# Tracing a minibinder's interface with an Okeania protein

The target was a phospholipase D-like domain-containing protein from Okeania.

Target sequence: MREYLVKALTEAKNRLMIVSPSIKVNVVDKEFLSNLEATLRRKVKVYIIYGIKGSNSQNDDKSIKQLENLKANHKNLLFDKTENSHRKQIICDDKFAIVTSFNFLSFRADPNLTYRDELGVIIRDKQTIEDLFNSGINLII

Starting minibinder: MTLEELEELVKQAAEKFKVDPVAYVLTAGEPVKDAPSDAPARVKGKDGKTYVLRPSKSKDGTPIVTIELDN

All structures and outcomes described here were computed predictions, not measurements.

## The helices and the loop between strands 2 and 3

The first mutant combined V10L and S58A. Binder Val10, in helix 1, only grazed target Leu119 and Val121, while Ser58, in strand 2, rested against target Met1. Predicted affinity rose, and this became the working design. Ala58 kept the Met1 contact. In a shifted pose, binder Leu10 and Ala14 met target Phe107, and binder Leu3 reached target Arg87. The longer leucine may have offered the aromatic ring a better nonpolar partner, although neither mutation was tested alone.

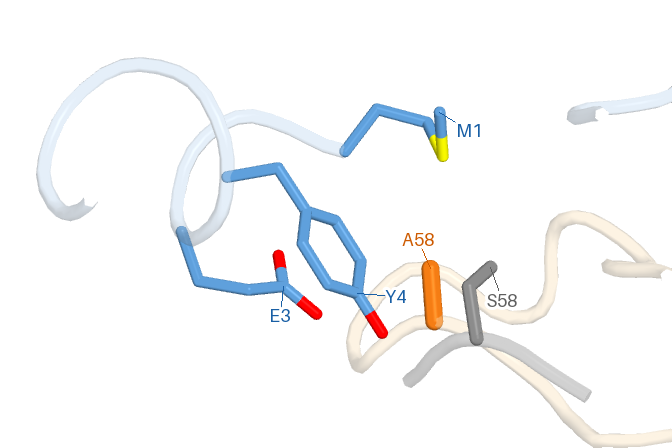
S58A beside target Met1, Glu3 and Tyr4, with the old side chain in gray, the new one in orange and target residues in blue. Here and below, any dashes link polar atoms that lie close in one sampled model; the text follows the consensus of the predictions, so the two can differ.

E30K reversed a charge in binder helix 2, where Glu30 had no lasting contact with the target. Predicted affinity held about level, and the mutation was set aside. Lys30 found no steady partner either, which probably explains why the charge mattered little in this pose.

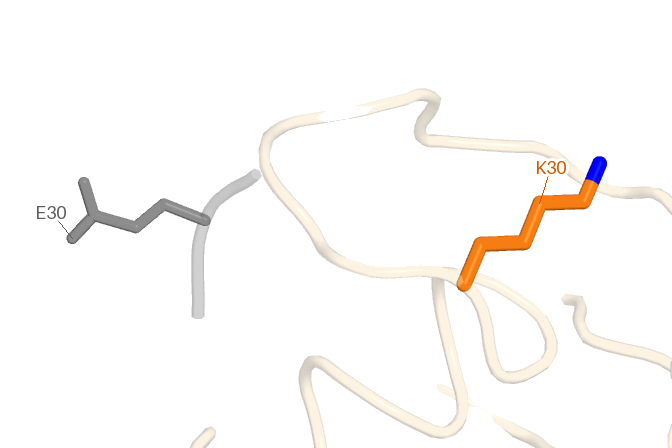
E30K, with the old binder overlaid on the new pose and no target residue near enough to draw.

V22F, A58L and L69N came together. Binder Val22 in helix 2 had touched target Leu119, Ala58 had touched target Met1, and Leu69 in strand 3 had touched target Asp125. Predicted affinity fell sharply. No reliable bound arrangement emerged, so there were no new contacts to read. Phenylalanine and leucine may have crowded sites suited to smaller residues, but the three effects could not be separated.

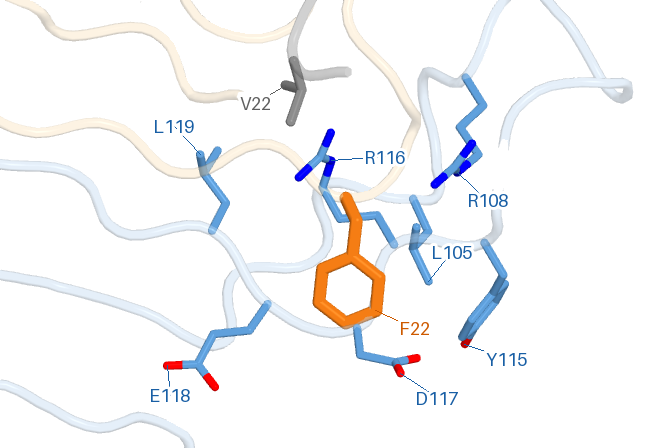
V22F overlaid on the earlier pose, near target residues including Tyr115, Asp117 and Leu119.

D60M changed the binder loop between strands 2 and 3, where Asp60 hydrogen-bonded to the backbone of target Met1. The result was a large fall in predicted affinity, and the binder could no longer be placed with confidence. A carboxylate is a good hydrogen-bond acceptor and methionine's sulfur a poor one, so the loop probably lost a polar anchor.

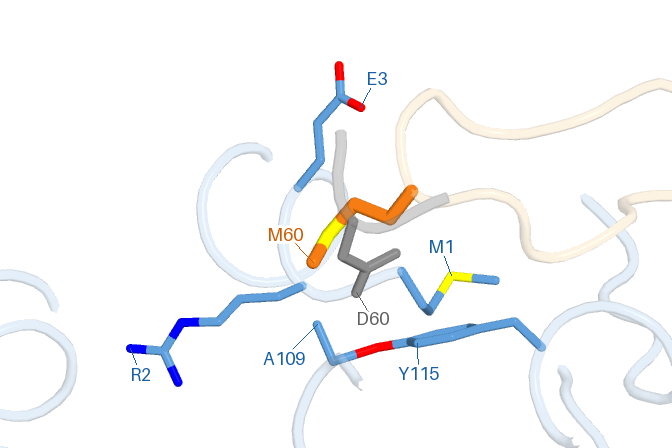
D60M among target Met1, Arg2, Glu3, Ala109 and Tyr115.

In binder helix 1, L6Q replaced a leucine that lay against target Phe102 and Ile123. Predicted affinity fell steeply. Gln6 made no stable contact, and the pose moved: binder Thr62 gained target Leu119, but binder Met1, Leu3 and Ala14 lost their respective contacts with target Thr128, Arg87 and Phe107. Burying an amide without hydrogen-bond partners is costly, so glutamine was likely a poor match for this hydrophobic patch.

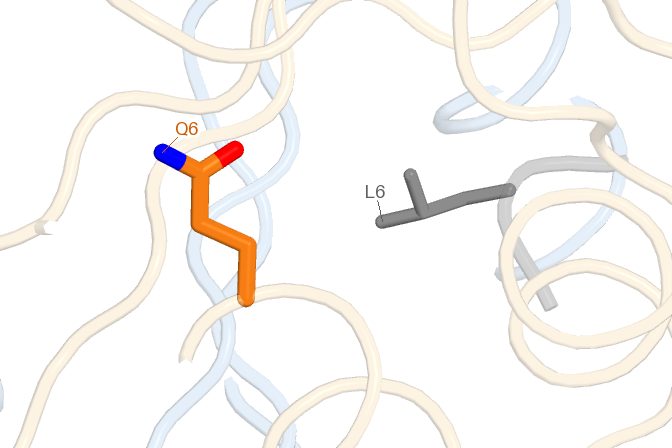
L6Q, with the old binder overlaid on the new pose and no target residue within drawing range.

## The strands near target Asp125

The next mutant paired I67W with L69N in binder strand 3. Ile67 sat against target Val121 and made backbone hydrogen bonds with target Ile122 and Arg124, while Leu69 touched target Asp125. Predicted affinity fell far below that of the working design, with no dependable pose. Backbone pairing holds two strands at a set distance, and a bulky indole may have prevented that approach. L69N, which had appeared in an earlier large fall, could also have contributed.

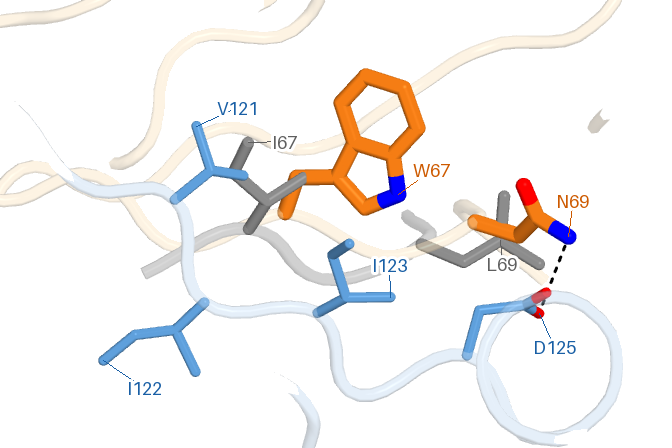
I67W and L69N alongside target Val121, Ile122, Ile123 and Asp125.

V19K, E30K and Y51R introduced three positive side chains into the binder. Neither Val19, in a loop, nor Glu30 had a steady target partner, whereas Tyr51 in strand 2 leaned on target Asp125. Predicted affinity rose, and all three mutations entered the working design. Arg51 formed a salt bridge with that aspartate, while both lysines remained unengaged. As the pose adjusted, binder Leu10 gained target Val121, and binder Leu3 and Ala14 left target Arg87 and Phe107. The new charge pair is the most direct explanation, though it was not isolated.

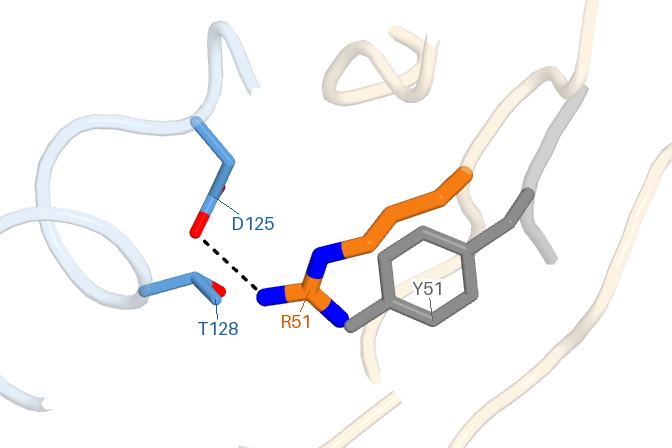
Y51R beside target Asp125 and Thr128.

## Helix 1 and the hairpin of strands 2 and 3

A13K altered a binder helix 1 position that had no persistent target contact. Predicted affinity fell. Lys13 made no steady contact either, and elsewhere binder Ile64 traded target Tyr4 for target Gly120. These contacts do not clearly explain the loss.

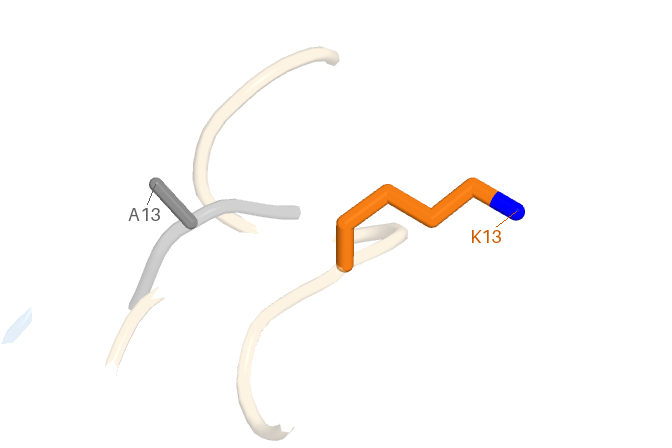
A13K, with the old binder superimposed on the new pose and no target residue close enough to show.

One position along, A14R replaced a binder alanine that no longer had a regular target partner. Here predicted affinity fell heavily, and no trustworthy complex was obtained. Ala14 had reached target Phe107 in an earlier pose, so it may have lain too near the interface to accommodate a long, charged side chain. An effect on the binder's own fold is also possible.

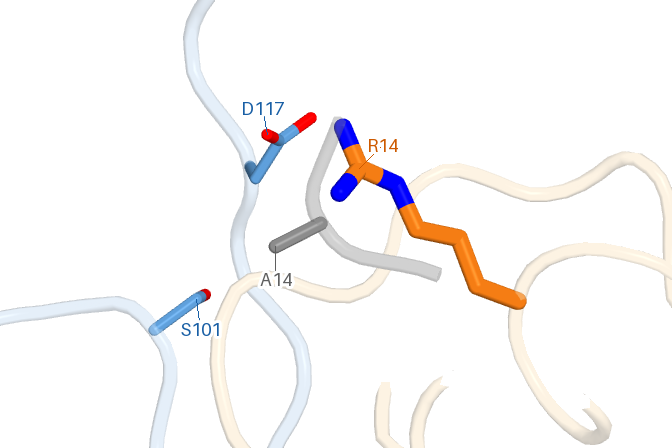
A14R overlaid on the earlier pose, near target Ser101 and Asp117.

A58G, K59R and D60N changed three consecutive binder residues. Ala58 had touched target Met1, Lys59 had contacted target Glu3 through packing and a backbone hydrogen bond, and Asp60 had bonded to the backbone of target Met1. A large fall in predicted affinity followed. In the shifted pose, Arg59 preserved both Glu3 interactions, but Gly58 only brushed that glutamate and Asn60 had no lasting partner. Losing the hold on target Met1 was the likely cause, in keeping with D60M, and glycine may also have loosened the hairpin.

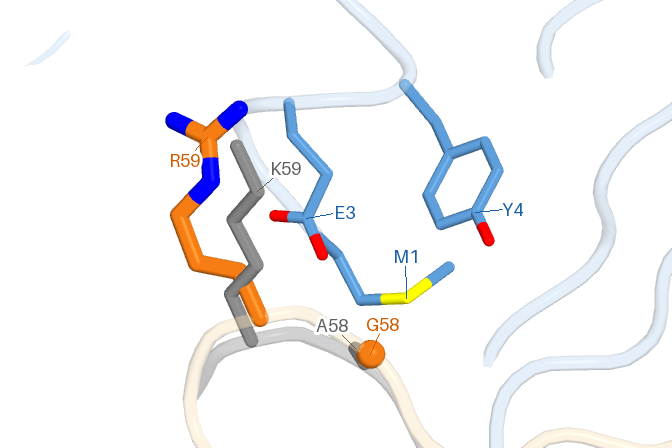
K59R and A58G near target Met1, Glu3 and Tyr4.

Another mutant carried E5A, R51E and K59D. Binder Glu5 in helix 1 had no steady contact, Arg51 paired with target Asp125, and Lys59 lay against target Glu3. Predicted affinity fell by a wide margin. Ala5 remained unengaged, Asp59 kept the packing and backbone bond, and binder Ile64 exchanged target Tyr4 for Gly120. Glu51 and Asp59, however, now put negative charges beside target Asp125 and Glu3, respectively. Repulsion at either or both sites probably drove the loss.

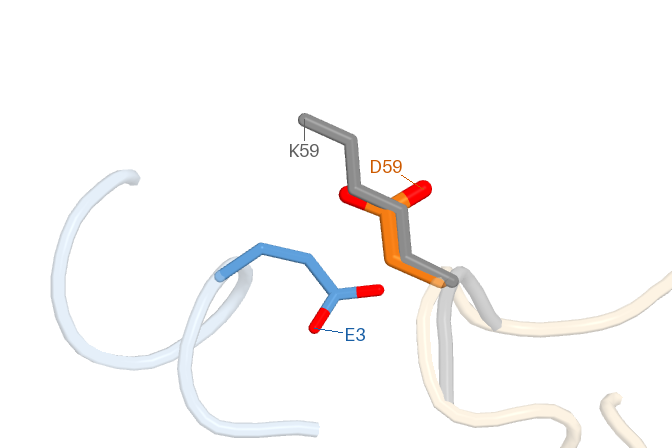
K59D next to target Glu3.

V65S fell in the middle of binder strand 3, where Val65 made backbone hydrogen bonds with target Gly120 and Ile122. The fall in predicted affinity was large, and the binder's position became uncertain. Serine has the same backbone groups, but valine's branched, nonpolar side chain favors an extended strand. The substitution may therefore have weakened the structure that presented those groups to the target.

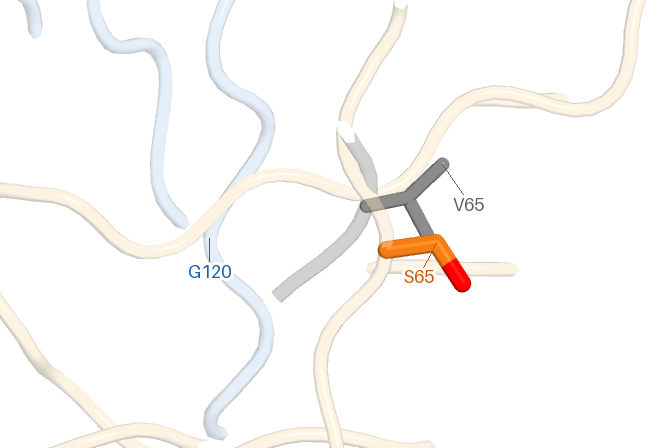
V65S overlaid on the earlier pose, beside target Gly120.

L10I and A14Q in binder helix 1 were combined with A39E in a loop. Of the three old residues, only Leu10 had a steady contact, with target Val121. Predicted affinity fell sharply, leaving no credible pose. Isoleucine branches nearer the backbone than leucine and suits helices less well, while glutamine, like arginine before it, added bulk at position 14. Either could have mattered, and the role of Glu39 remained unknown.

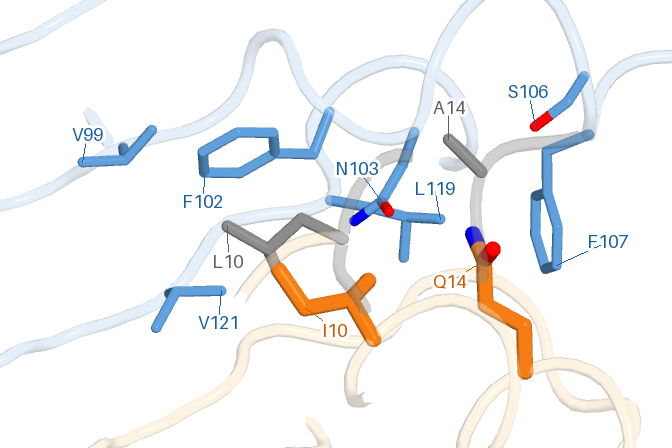
L10I and A14Q near target residues including Phe102, Phe107, Leu119 and Val121.

D60A and L69R lay at opposite ends of binder strand 3. Asp60 supplied the loop's hydrogen bond to target Met1, and Leu69 by now only skimmed target Asp125. Predicted affinity fell greatly, and the complex could not be modelled reliably. Arginine near an aspartate looks favorable, so removal of the Asp60 carboxylate is the stronger suspect, particularly since replacing that residue alone had been so costly.

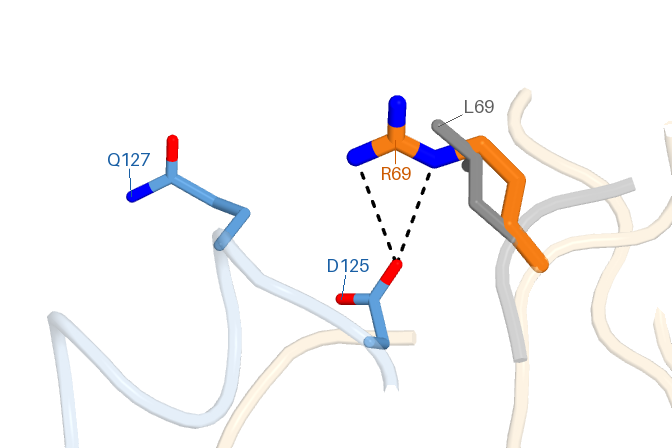
L69R near target Asp125 and Gln127.

## Helix 2 and strand 3

P31I replaced a proline in binder helix 2 that had no steady target contact. Predicted affinity rose substantially, and the mutant became the working design. Ile31 was likewise unengaged, but the pose shifted so that binder Pro21 settled against target Asp131, Leu132 and Ser135. Binder Leu3 and Leu6 lost target Leu132 and Ile123, respectively, and binder Glu7 lost a salt bridge to target Arg87. Proline lacks the backbone NH used in helical hydrogen bonds, so removing it may have let helix 2 adopt a better-fitting shape.

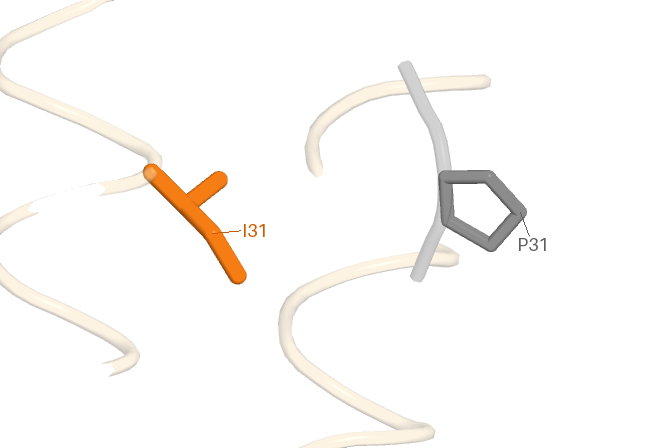
P31I, with the old binder overlaid on the new pose and no target residue near enough to include.

K30Y and L69K followed. In the working design, binder Lys30 now formed a salt bridge with target Asp117, and Leu69 rested on target Asp125. Predicted affinity was essentially unchanged, and neither mutation was kept. Tyr30 lay against target Ser101 and Leu119 and hydrogen-bonded to Ser101 and the Asp117 backbone. Lys69 scarcely reached target Asp125, while binder Glu68 gained a salt bridge to target Arg124. The new interactions may simply have balanced those given up.

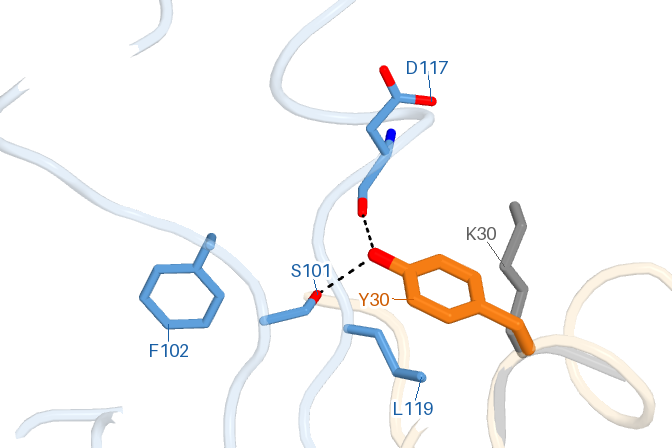
K30Y among target Ser101, Phe102, Asp117 and Leu119.

V65M returned to the binder valine whose backbone paired with target Gly120 and Ile122. Predicted affinity fell. Met65 preserved that pairing, so the contacts alone do not account for the result. Like serine, methionine lacks valine's strand-favoring beta branch, although its nonpolar character may explain why the loss was milder.

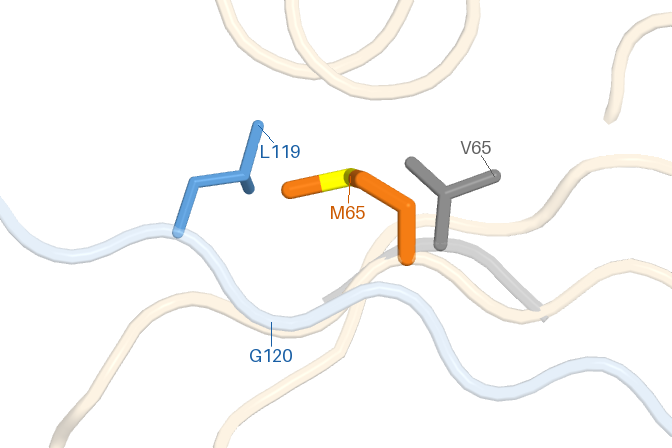
V65M beside target Leu119 and Gly120.

K33P, P63L and E68K spanned binder helix 2 and strand 3. Lys33 had rested on target Leu119, Pro63 had made a backbone hydrogen bond with target Gly120, and Glu68 had lightly touched target Arg124 and Asp125. Predicted affinity fell steeply. Leu63 kept its bond and added one to the backbone of target Glu118, but Pro33 and Lys68 had no steady partners. In the altered pose, binder Leu6 regained target Ile123 and binder Thr66 met target Ile122 and Arg124, while binder Pro21 left target Asp131, Leu132 and Ser135. A new proline in helix 2 may have undone the benefit of P31I, though the other mutations could share responsibility.

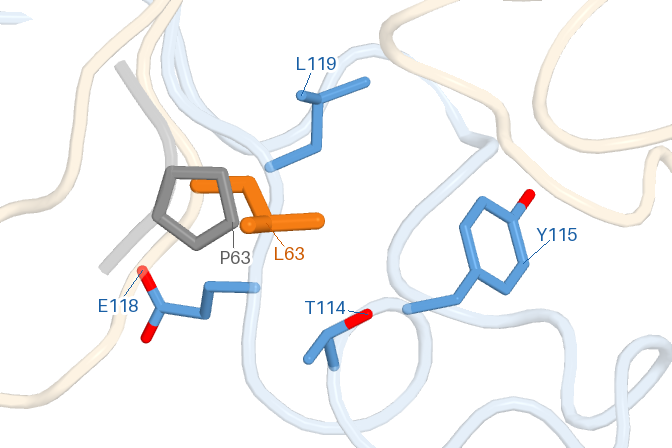
P63L near target Thr114, Tyr115, Glu118 and Leu119.

## The whole interface

The best design overall was the P31I mutant, which also carried V10L, V19K, E30K, Y51R and S58A. Its predicted affinity was far above that of the starting binder, and its interface was modelled with confidence.

Final sequence: MTLEELEELLKQAAEKFKKDPVAYVLTAGKIVKDAPSDAPARVKGKDGKTRVLRPSKAKDGTPIVTIELDN

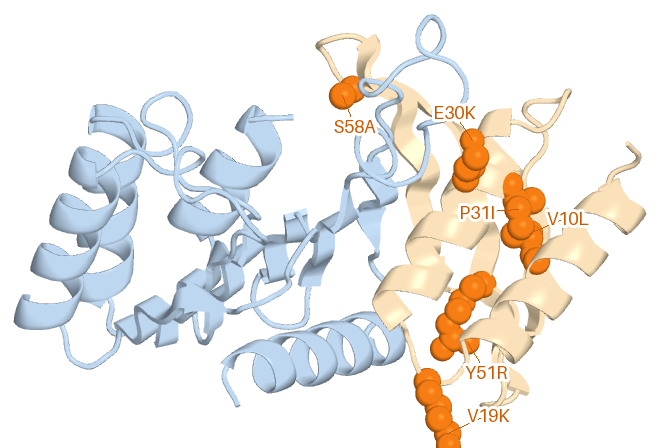
The final complex, with the target in pale blue, the binder in pale orange and side chains that differ from the start as orange spheres.

The predictions favored a binder strand paired with target Gly120, Ile122 and Arg124 through the backbones of positions 63, 65 and 67. Beta-branched, nonpolar residues appeared to suit it: binder Val65 outperformed serine and methionine, Ile64 covered target Met1 and Ile122, and Ile67 covered target Val121 and Ile123. Polar anchors flanked this strand, with binder Asp60 bonding to the backbone of target Met1 and Arg51 pairing with target Asp125. A small Ala58 also rested on target Met1.

They also favored isoleucine over proline at binder position 31. Helix 2 then placed Pro21 against the target helix around Leu132, Val22 against target Arg87, nonpolar Val25 and Leu26 around target Val99, and Lys33 on target Leu119. Position 30 accommodated lysine or tyrosine near target Asp117. Helix 1 preferred leucine to glutamine at position 6 in an earlier pose, although it was not among the final contacts.

The changes to avoid, according to these predictions, were replacing binder Asp60 or Val65 and putting long, charged residues at positions 13 or 14. Combined mutants argued more tentatively against acids facing target Glu3 or Asp125, extra bulk at binder positions 22, 58 or 67, and proline at position 33.